The target is a hemerythrin-like domain-containing protein.

Target sequence: MHDIRSLDQQELKTLRQNHEELLGLCRSLEELADSLPFAIDEALCREVAEQVVPLLARTQDFEEQLLFPDLDRSAGSCFTAMMIERLKNEHRCDRLAAEEISLTLKAMLRGHCGMTFETIGYMLRGFFECVRRHVASEKAMIHQLISPEPESRMTLA

Starting minibinder sequence: MMTIEEFKEKAKKLKTFDEFYDLFQDLMVQYLDSSDEEFLKAFQEVLKTFEKFFARIEKEKSQ

A model of the two together, with the target as the first chain:
């Protein structure tokens, strides 16, 4: 049974690496969206279609097991708890969207997608913007968690 | 893209948690894109102000 405790330095490093992988996925999705309809990199598309779901699953599992409990323990108010609940809810929504992305990209590669390229482009952009907002939100919450308290270090200027 | 001053003006008009959360995410994406620490400082200022406002509203509802 894994104890719930504050993130250590290796866990923070892993979390930062996971965030960079997610942002890398967002860049790949943007490249794909920009390539529609005539310049599709099929190897990139296949890679993203295969990786989007497992990447979200792995990073979200890490956050749910290690980050969110630390945020909950450190929450000093009902308001902060509401922010954390929004982050948790985004995991569910993003996971569902990632599955739709994977299926859509695979269908596009087979030449059997029922969506227009315009619709696929909107779907890709909506997804990677949500992931970017989620990662940015988590970076801010982590910064809040590990930042020193201003009052204890105030210097007279 | 919004300036720090535009974020602060929007923050004065916040009335709900959902509005705050949307503004927060917009601000943090700009921090992510620019690495400008002023966006993070602006978030911290808005958070403290809105947290006090929200706590007052929730207390009044519980009464």
């Amino acid at each position: 049974m894994h104890d719930i405790r504050s993130l250590d330095q290796q866990e923070l490093k892993t979390l930062r690496q996971n965030h960079e992988e997610l942002l890398g996925l967002c860049r790949s999705l943007e490249e794909l969206a920009d390539s529609l309809p005539f310049a599709i990199d099929e190897a990139l598309c296949r890679e993203v279609a295969e990786q989007v779901v497992p990447l979200l699953a792995r990073t979200q599992d890490f956050e749910e097991q290690l980050l969110f409990p630390d945020l909950d323990r450190s929450a000093g108010s009902c308001f902060t708890a509401m922010m954390i609940e929004r982050l948790k809810n985004e995991h569910r929504c993003d996971r569902l969207a990632a599955e739709e992305i994977s299926l859509t990209l695979k269908a596009m590669l087979r030449g059997h997608c029922g969506m227009t390229f315009e619709t696929i482009g909107y779907m890709l952009r909506g997804f990677f913007e949500c992931v970017r907002r989620h990662v940015a939100s988590e970076k801010a919450m982590i910064h809040q968690l590990i930042s020193p308290e201003p009052e204890s270090r105030m210097t007279l200027a | 893209m919004m300036t720090i001053e535009e974020f602060k003006e929007k923050a004065k008009k916040l009335k709900t948690f959902d509005e705050f959360y949307d503004l927060f995410q917009d601000l943090m994406v700009q921090y992510l894109d620019s690495s400008d620490e002023e966006f993070l400082k602006a978030f911290q200022e808005v958070l403290k102000t809105f947290e006090k406002f929200f706590a007052r509203i929730e207390k009044e509802k519980s009464q």

All structures and binding outcomes here are computed predictions; none has been measured.

True or false: tryptophan in place of Asp33, a binder loop residue salt-bridged to the target's Arg132, strengthens predicted binding. False; predicted binding weakens, and the starting design remains the current lead. Trp33 rests against Arg132, but the binder shifts and its Val29, Phe43 and Glu51 each lose a contact. A bulky neutral ring seems a poor substitute for the charge pair.

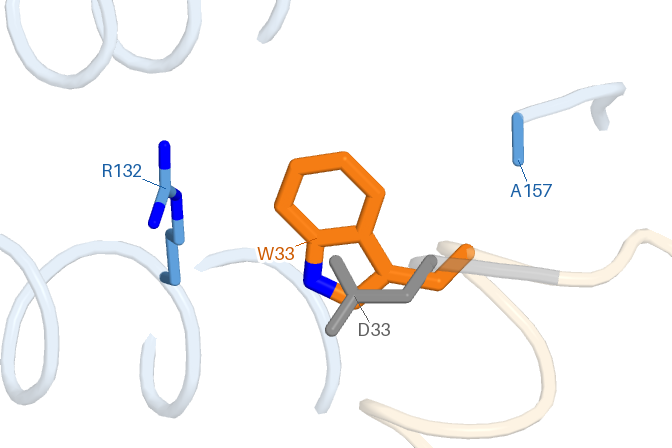
Tryptophan in place of Asp33 near target Arg132 and Ala157, with the old side chain gray, the new one orange and target residues blue. Only one of the repeated predictions is pictured each time, with dashes for its possible hydrogen bonds; the description keeps to bonds found in a majority of the models.

On the binder's second helix, Tyr21 lies against target Arg86 and Glu90, hydrogen-bonding to the latter. Does binding survive leucine in place of Tyr21? Yes, it is predicted to improve, and this mutant becomes the current lead. Leu21 nestles among target Phe79, Met82, Met83 and Arg86. As the binder shifts, its Phe17 gives up contacts there and its Gln25 gains a hydrogen bond to Arg86. Leucine probably suits this largely nonpolar patch better than a longer, polar-tipped ring.

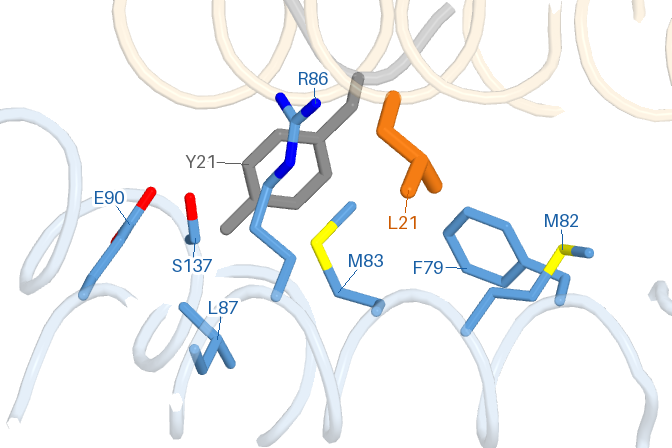
Leucine in place of Tyr21, with target Phe79, Met82, Met83, Arg86 and Glu90.

What is the verdict on alanine in place of Ser62, which sits at the end of the binder's third helix without steady target contact? Neutral, by prediction, so the current lead stands. Ala62 makes no lasting contact either, and is probably too remote to matter.

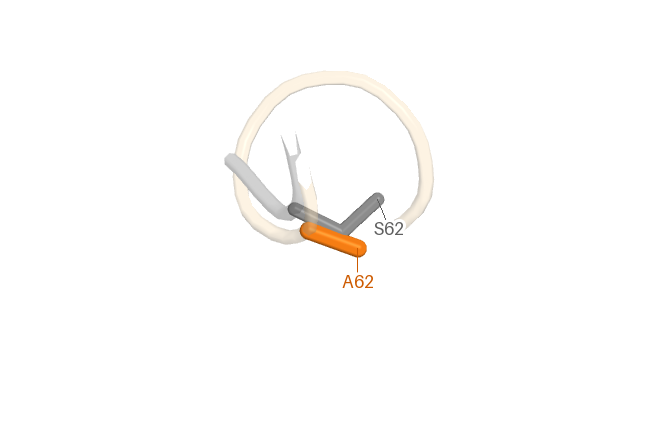
Alanine in place of Ser62, with no target residue near enough to draw.

In the second helix, binder Gln25 hydrogen-bonds to target Arg86, Glu90 and Ser137 and touches Met83 and Arg133, while binder Asp26 pairs with Arg133. Would histidine in place of Gln25 and tyrosine in place of Asp26 compromise the binder's hold? Yes, the predicted hold is far weaker, and both are dropped. The mutant cannot be placed reliably on the target. Histidine may fail to reproduce glutamine's hydrogen bonds, though either replacement could contribute.

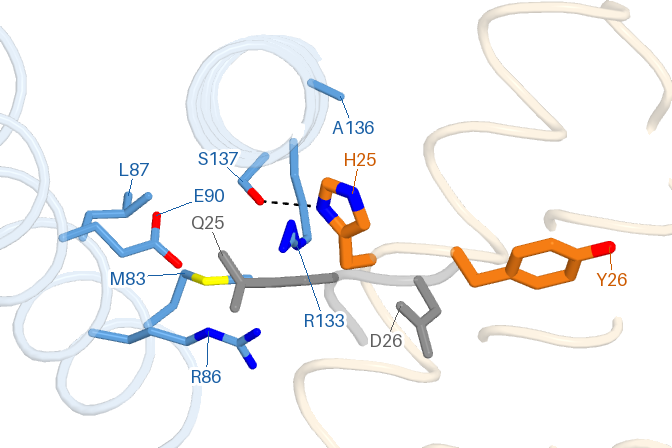
Histidine in place of Gln25 and tyrosine in place of Asp26, with target Arg86, Glu90, Arg133 and Ser137.

Along the same helix, binder Phe24 touches target Phe79, and binder Leu32 touches target Ala136 and Lys139. Does a mutant with tyrosine in place of both gain or lose affinity against the current lead? It loses a great deal of predicted affinity and is set aside. Tyr24 moves to target Met83 and Met154, Tyr32 adds target Ala140, and the shifted binder's Asp22 loses its salt bridge to target Arg133. Extra bulk and hydroxyl groups may fit these nonpolar contacts poorly.

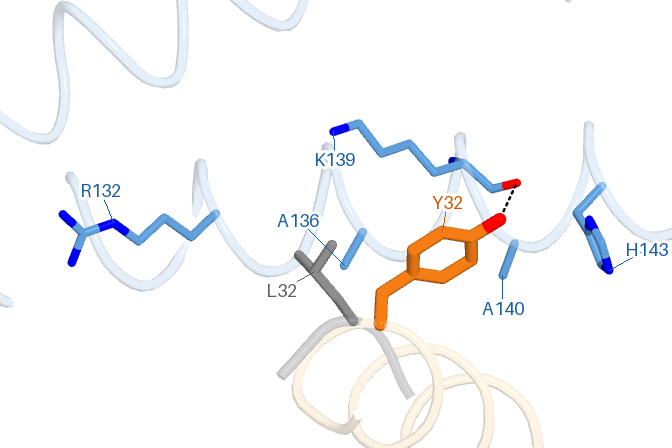
Tyrosine in place of Leu32, with target Ala136, Lys139 and Ala140.

True or false: lysine in place of Gln44, on the binder's third helix and just grazing target Gln144, strengthens predicted binding. False; predicted binding is essentially unchanged, and Gln44 stays. Lys44 finds no steady partner, and there is apparently little contact to lose.

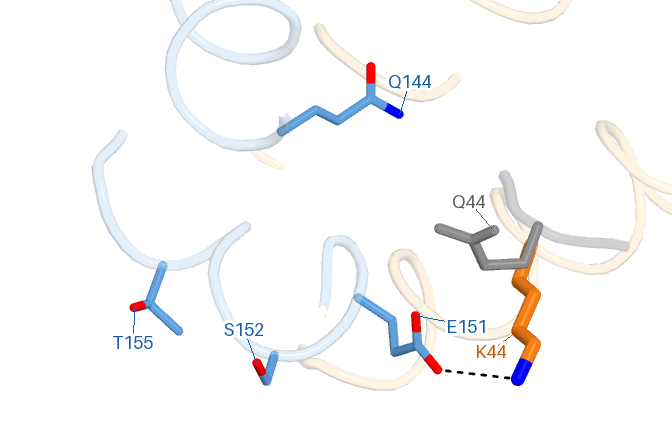
Lysine in place of Gln44, with target Gln144 and Glu151.

Binder Val29, in the second helix, leans on target Arg133, while binder Lys10 and Lys59, in the first and third, have no stable contacts. Does binding survive alanine in place of Val29 with arginine in place of both lysines? Yes, modelled binding improves, and all three enter the current lead. Neither new arginine engages the target. Ala29 keeps the Arg133 contact and adds a backbone hydrogen bond to target Arg132. The binder resettles, bringing its Phe20 onto target Phe79 and its Phe24 onto target Met83 and Ser137. The smaller side chain may allow a closer approach, but its effect is not isolated.

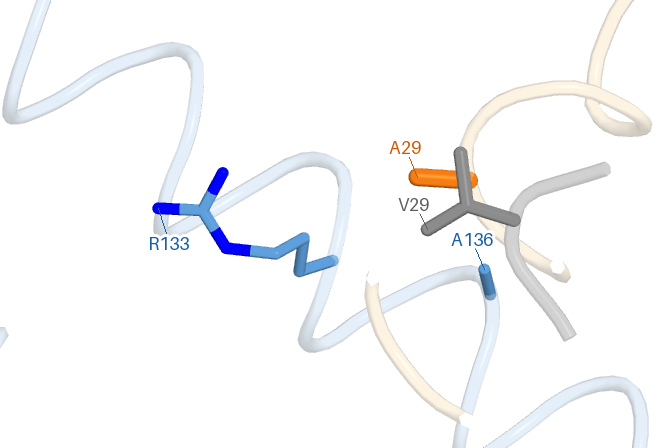
Alanine in place of Val29, with target Arg133 and Ala136.

Binder Leu21 sits among target Phe79, Met82, Met83 and Arg86, and binder Arg59 is off the interface. What is the verdict on tyrosine in place of Leu21 and lysine in place of Arg59? Strongly detrimental in the prediction; neither is kept. Tyr21 regains its hydrogen bond to target Glu90 but leaves Phe79 and Met82, and the shifted binder's Asp18 and Asp22 each lose a bond to Arg86. The earlier single replacement points to position 21 as the likely cause.

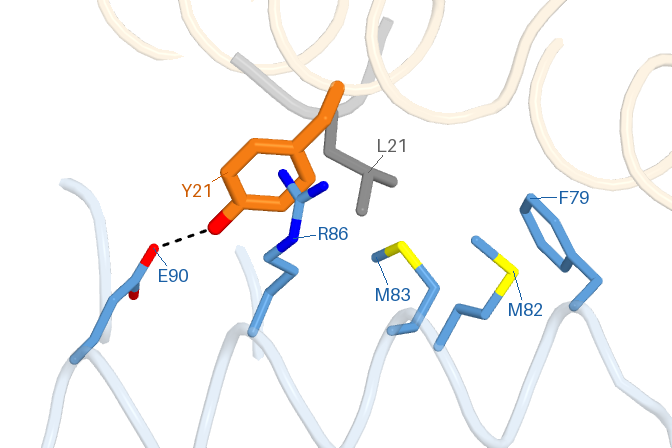
Tyrosine in place of Leu21, with target Phe79, Met82, Met83, Arg86 and Glu90.

Binder Asp22 forms a salt bridge with target Arg86, and binder Phe39, in the third helix, covers target Ala136, Lys139, Ala140 and His143. Would glutamine in place of Asp22 and tyrosine in place of Phe39 compromise the hold? Yes, it is expected to loosen greatly, so the current lead stays. No dependable bound structure emerges. Removing a charge pair and burying a hydroxyl are both plausible costs.

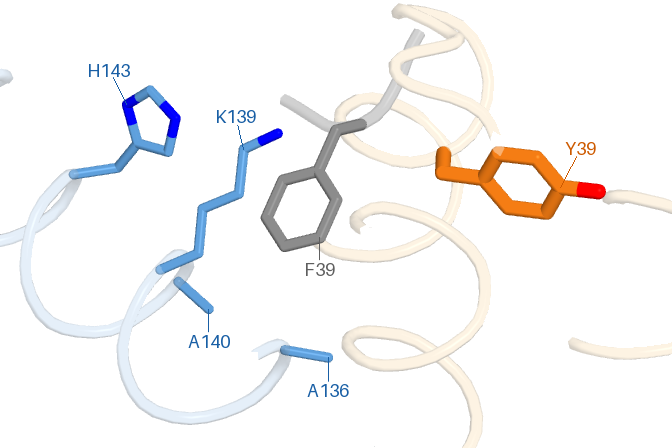
Tyrosine in place of Phe39, overlaid on the earlier design's pose, with target Ala136, Lys139, Ala140 and His143.

In the second helix, binder Asp18 holds target Arg86 by a salt bridge and a backbone hydrogen bond, and binder Gln25 bonds to target Arg86, Glu90 and Ser137. Is affinity gained or lost with tyrosine in place of Asp18 and histidine in place of Gln25? Computed affinity falls sharply, and the mutant is discarded. Its placement is too uncertain to assign contacts, but both replacements could disturb the polar network around Arg86.

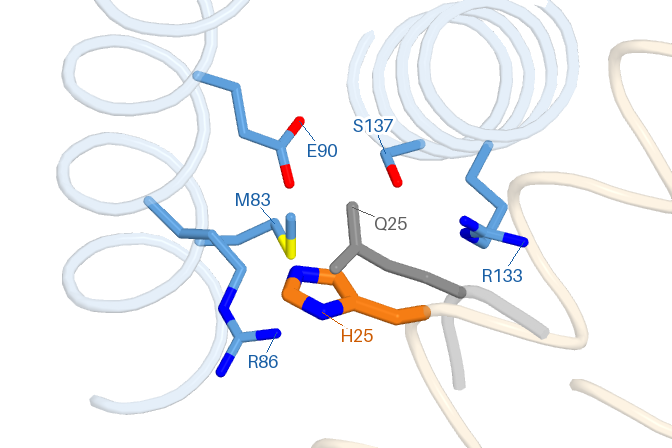
Histidine in place of Gln25, overlaid on the earlier design's pose, with target Arg86, Glu90 and Ser137.

Binder Leu27, in the second helix, has no steady target contact, while binder Leu40, in the third, touches target His143. True or false: phenylalanine in place of both strengthens predicted binding. True, and the pair joins the current lead. Phe40 reaches target Lys139 as well as His143, while Phe27 stays off the interface. The wider contact might help, or Phe27 might steady the binder's own fold; the two cannot be separated here.

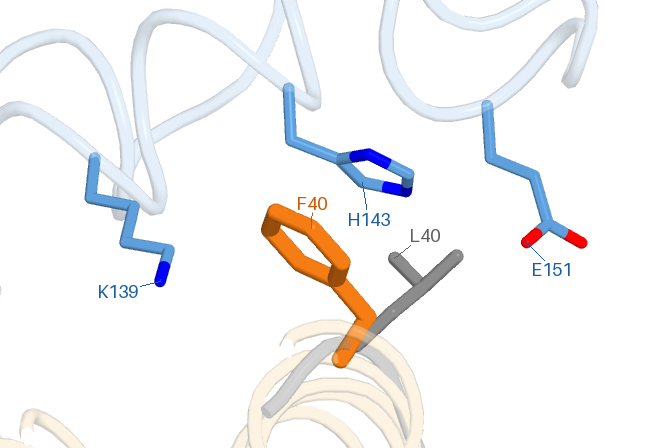
Phenylalanine in place of Leu40, with target Lys139, His143 and Glu151.

Does binding survive lysine in place of Phe40, the binder ring now lying against target Lys139 and His143? Yes, it is predicted to remain intact, though without a gain Phe40 stays. Lys40 holds neither contact, and binder Leu32 picks up target Val135. The ring's contacts thus look dispensable, which casts doubt on them as the source of the preceding gain.

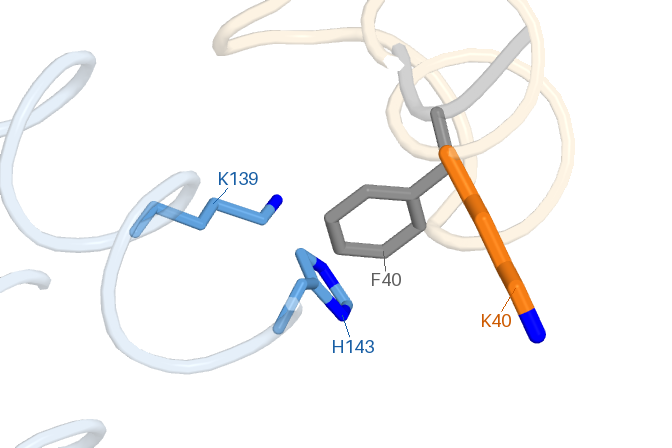
Lysine in place of Phe40, with target Lys139 and His143.

What is the verdict on aspartate in place of Glu51, a third-helix binder residue with no regular target partner in the current lead? The computed effect is neutral, and Glu51 is retained. Asp51 also lacks a partner, so shortening the side chain while keeping its charge probably changes little.

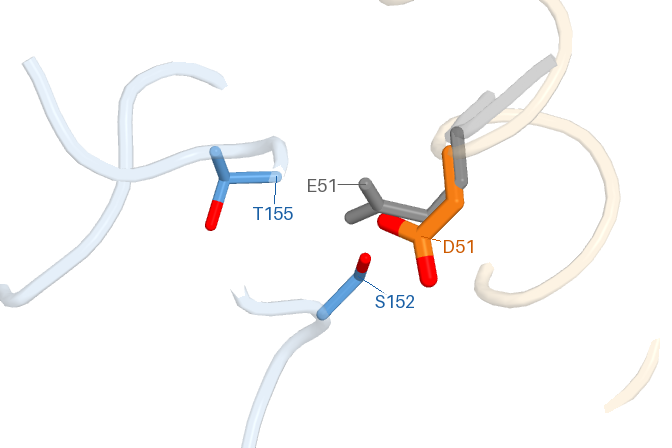
Aspartate in place of Glu51, with target Ser152 and Thr155.

Binder Leu32 fits against target Leu23, Arg132 and Ala136. Would phenylalanine in place of Leu32 compromise the hold? Yes, the modelled hold weakens, and leucine stays. Phe32 keeps only the Arg132 contact, and the neighboring binder Asp33 loses its salt bridge to that arginine. The rigid ring probably fits this spot less well than a branched chain.

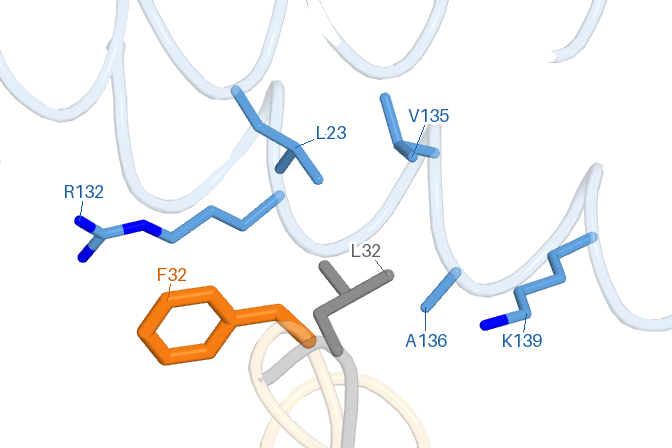
Phenylalanine in place of Leu32, with target Leu23, Arg132 and Ala136.

Binder Phe24 touches target Phe79, Met83 and Ser137; binder Ala29 meets target Arg132 and Arg133; and binder Phe39 covers target Ala136, Lys139 and Ala140. Does affinity rise or fall with leucine in place of Phe24 and isoleucine in place of both Ala29 and Phe39? Predicted affinity falls, and none is kept. Leu24 retains only Phe79, Ile29 adds packing but loses the backbone hydrogen bond, and Ile39 trades Ala136 for target His143. Binder Asp33 and Asp36 also lose their salt bridges. Redistributing bulk this way may spoil the close fit.

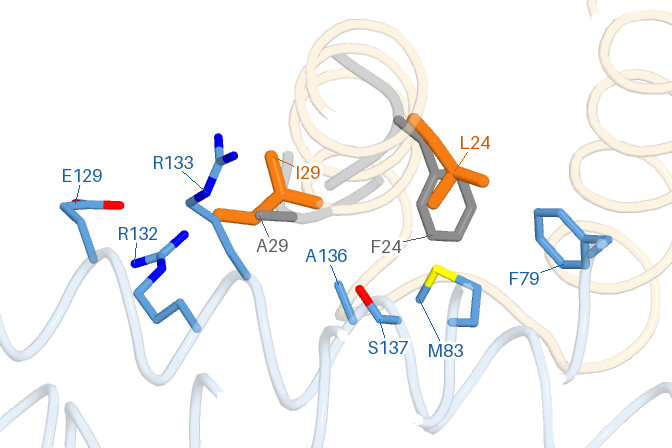
Leucine in place of Phe24 and isoleucine in place of Ala29, with target Phe79, Met83, Arg132 and Arg133.

Binder Gln25 bonds to target Arg86, Glu90 and Ser137, binder Asp26 pairs with target Arg133, and binder Met28 brushes target Ala136. True or false: phenylalanine in place of Gln25, tyrosine in place of Asp26 and tryptophan in place of Met28 together strengthen predicted binding. False; it becomes far weaker, leaving the current lead unchanged. Trp28 bonds to the backbone of Ala136 and reaches target Ala140, but Phe25 makes none of glutamine's hydrogen bonds, and salt bridges vanish at binder positions 26, 33 and 36. The added packing apparently cannot repay these polar losses.

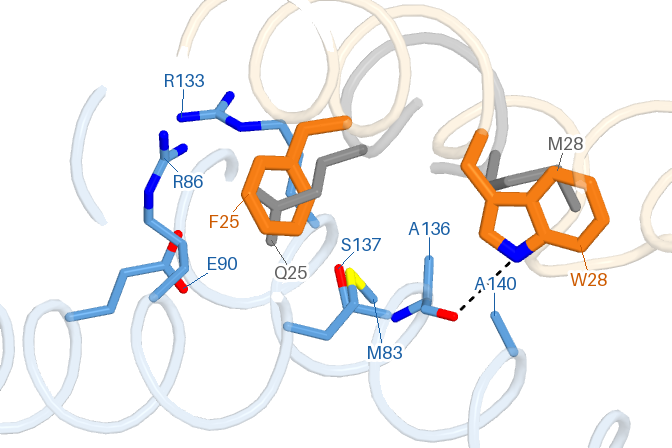
Phenylalanine in place of Gln25 and tryptophan in place of Met28, with target Arg86, Glu90, Ala136, Ser137 and Ala140.

Binder Asp33 and Asp36 pair with target Arg132 and Lys139, respectively, and binder Phe39 lies over target Ala136, Lys139 and Ala140. Does binding survive glutamine in place of Asp33, glycine in place of Asp36 and tyrosine in place of Phe39? No, it is predicted to weaken greatly, and all three are dropped. The binder sits differently, with no new residue in steady contact. Lost charges, a glycine loosening the third helix and the added hydroxyl could each contribute.

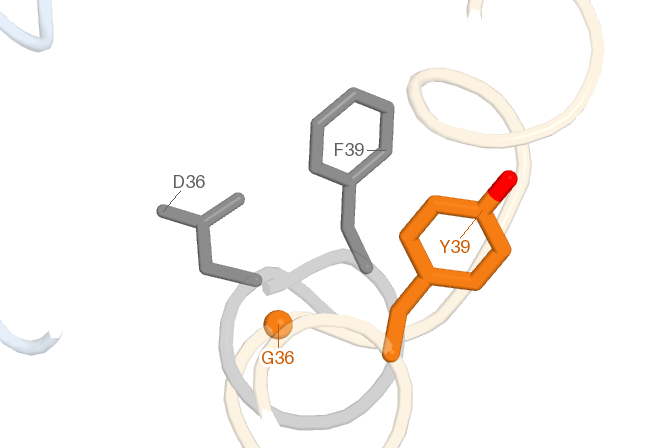
Tyrosine in place of Phe39 and glycine in place of Asp36, with the old binder overlaid on the new pose and no target residue near enough to draw.

What is the verdict on leucine in place of Asp26, the binder's salt-bridge partner for target Arg133? Neutral for predicted binding, so Asp26 stays. Leu26 only skims Arg133, suggesting that this bridge adds little, perhaps because water competes well for both charges.

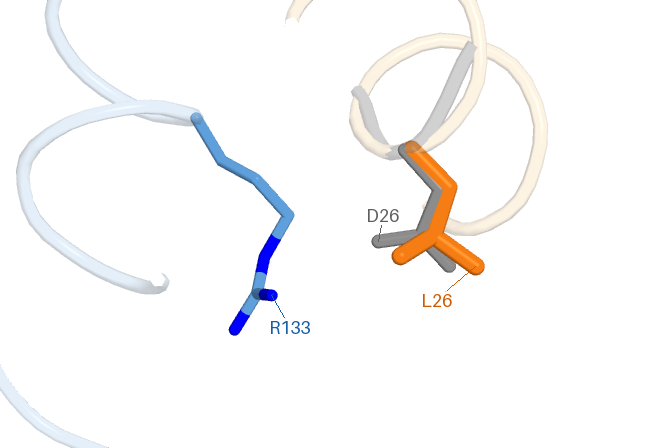
Leucine in place of Asp26, with target Arg133.

Binder Gln25 bonds to target Arg86, Glu90 and Ser137. In the third helix, binder Phe40 touches target Lys139 and His143, and binder Phe54 touches target Cys78. Would tyrosine in place of Gln25, glutamate in place of Phe40 and glutamine in place of Phe54 compromise the hold? Yes, the predicted loss is large, and the current lead stands. Tyr25 packs broadly but hydrogen-bonds only to Glu90, while Glu40 and Gln54 scarcely reach the target. Since position 40 tolerates lysine, the other replacements are likelier causes, though glutamate may behave differently there.

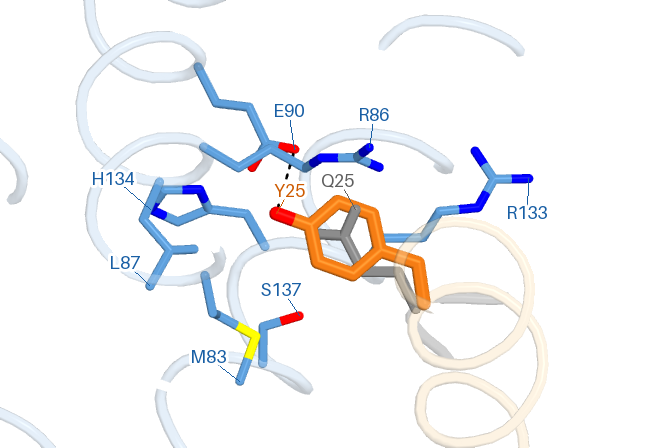
Tyrosine in place of Gln25, with target Met83, Arg86, Glu90, Arg133 and Ser137.

The best design overall carries Arg10, Leu21, Phe27, Ala29, Phe40 and Arg59. It is predicted to bind far better than the starting design, and its interface is modelled with confidence.

Final sequence: MMTIEEFKERAKKLKTFDEFLDLFQDFMAQYLDSSDEEFFKAFQEVLKTFEKFFARIEREKSQ

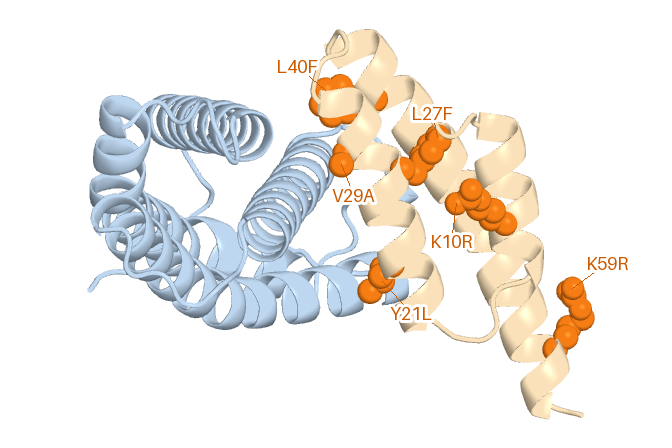
The whole final complex, with the target pale blue, the binder pale orange and side chains that differ from the start as orange spheres.

The predictions favor a binder that covers target Phe79, Met82 and Met83 with nonpolar side chains. Leucine over tyrosine at binder position 21 is the clearest preference, with binder Phe17, Phe20, Phe24, Phe43, Leu47 and Phe50 completing the cover. Beside that patch, they favor binder Gln25 bonding to target Arg86, Glu90 and Ser137, and binder Asp18 and Asp22 pairing with Arg86. Every mutant with a ring at position 25 fares far worse, although each carries other replacements too.

Along the target helix from Arg132 to Ala140, single replacements support the binder's Leu32 and acidic Asp33 over aromatic rings, while combined ones suggest a small residue at 29 and phenylalanine at 39. Binder positions 26, 40, 44, 51 and 62 tolerate the single replacements tried from the current lead. The predictions argue against crowding positions 29 and 32, adding hydroxyls to binder Phe24 or Phe39, and trading the polar bonds of binder Gln25 or Asp33 for bulk.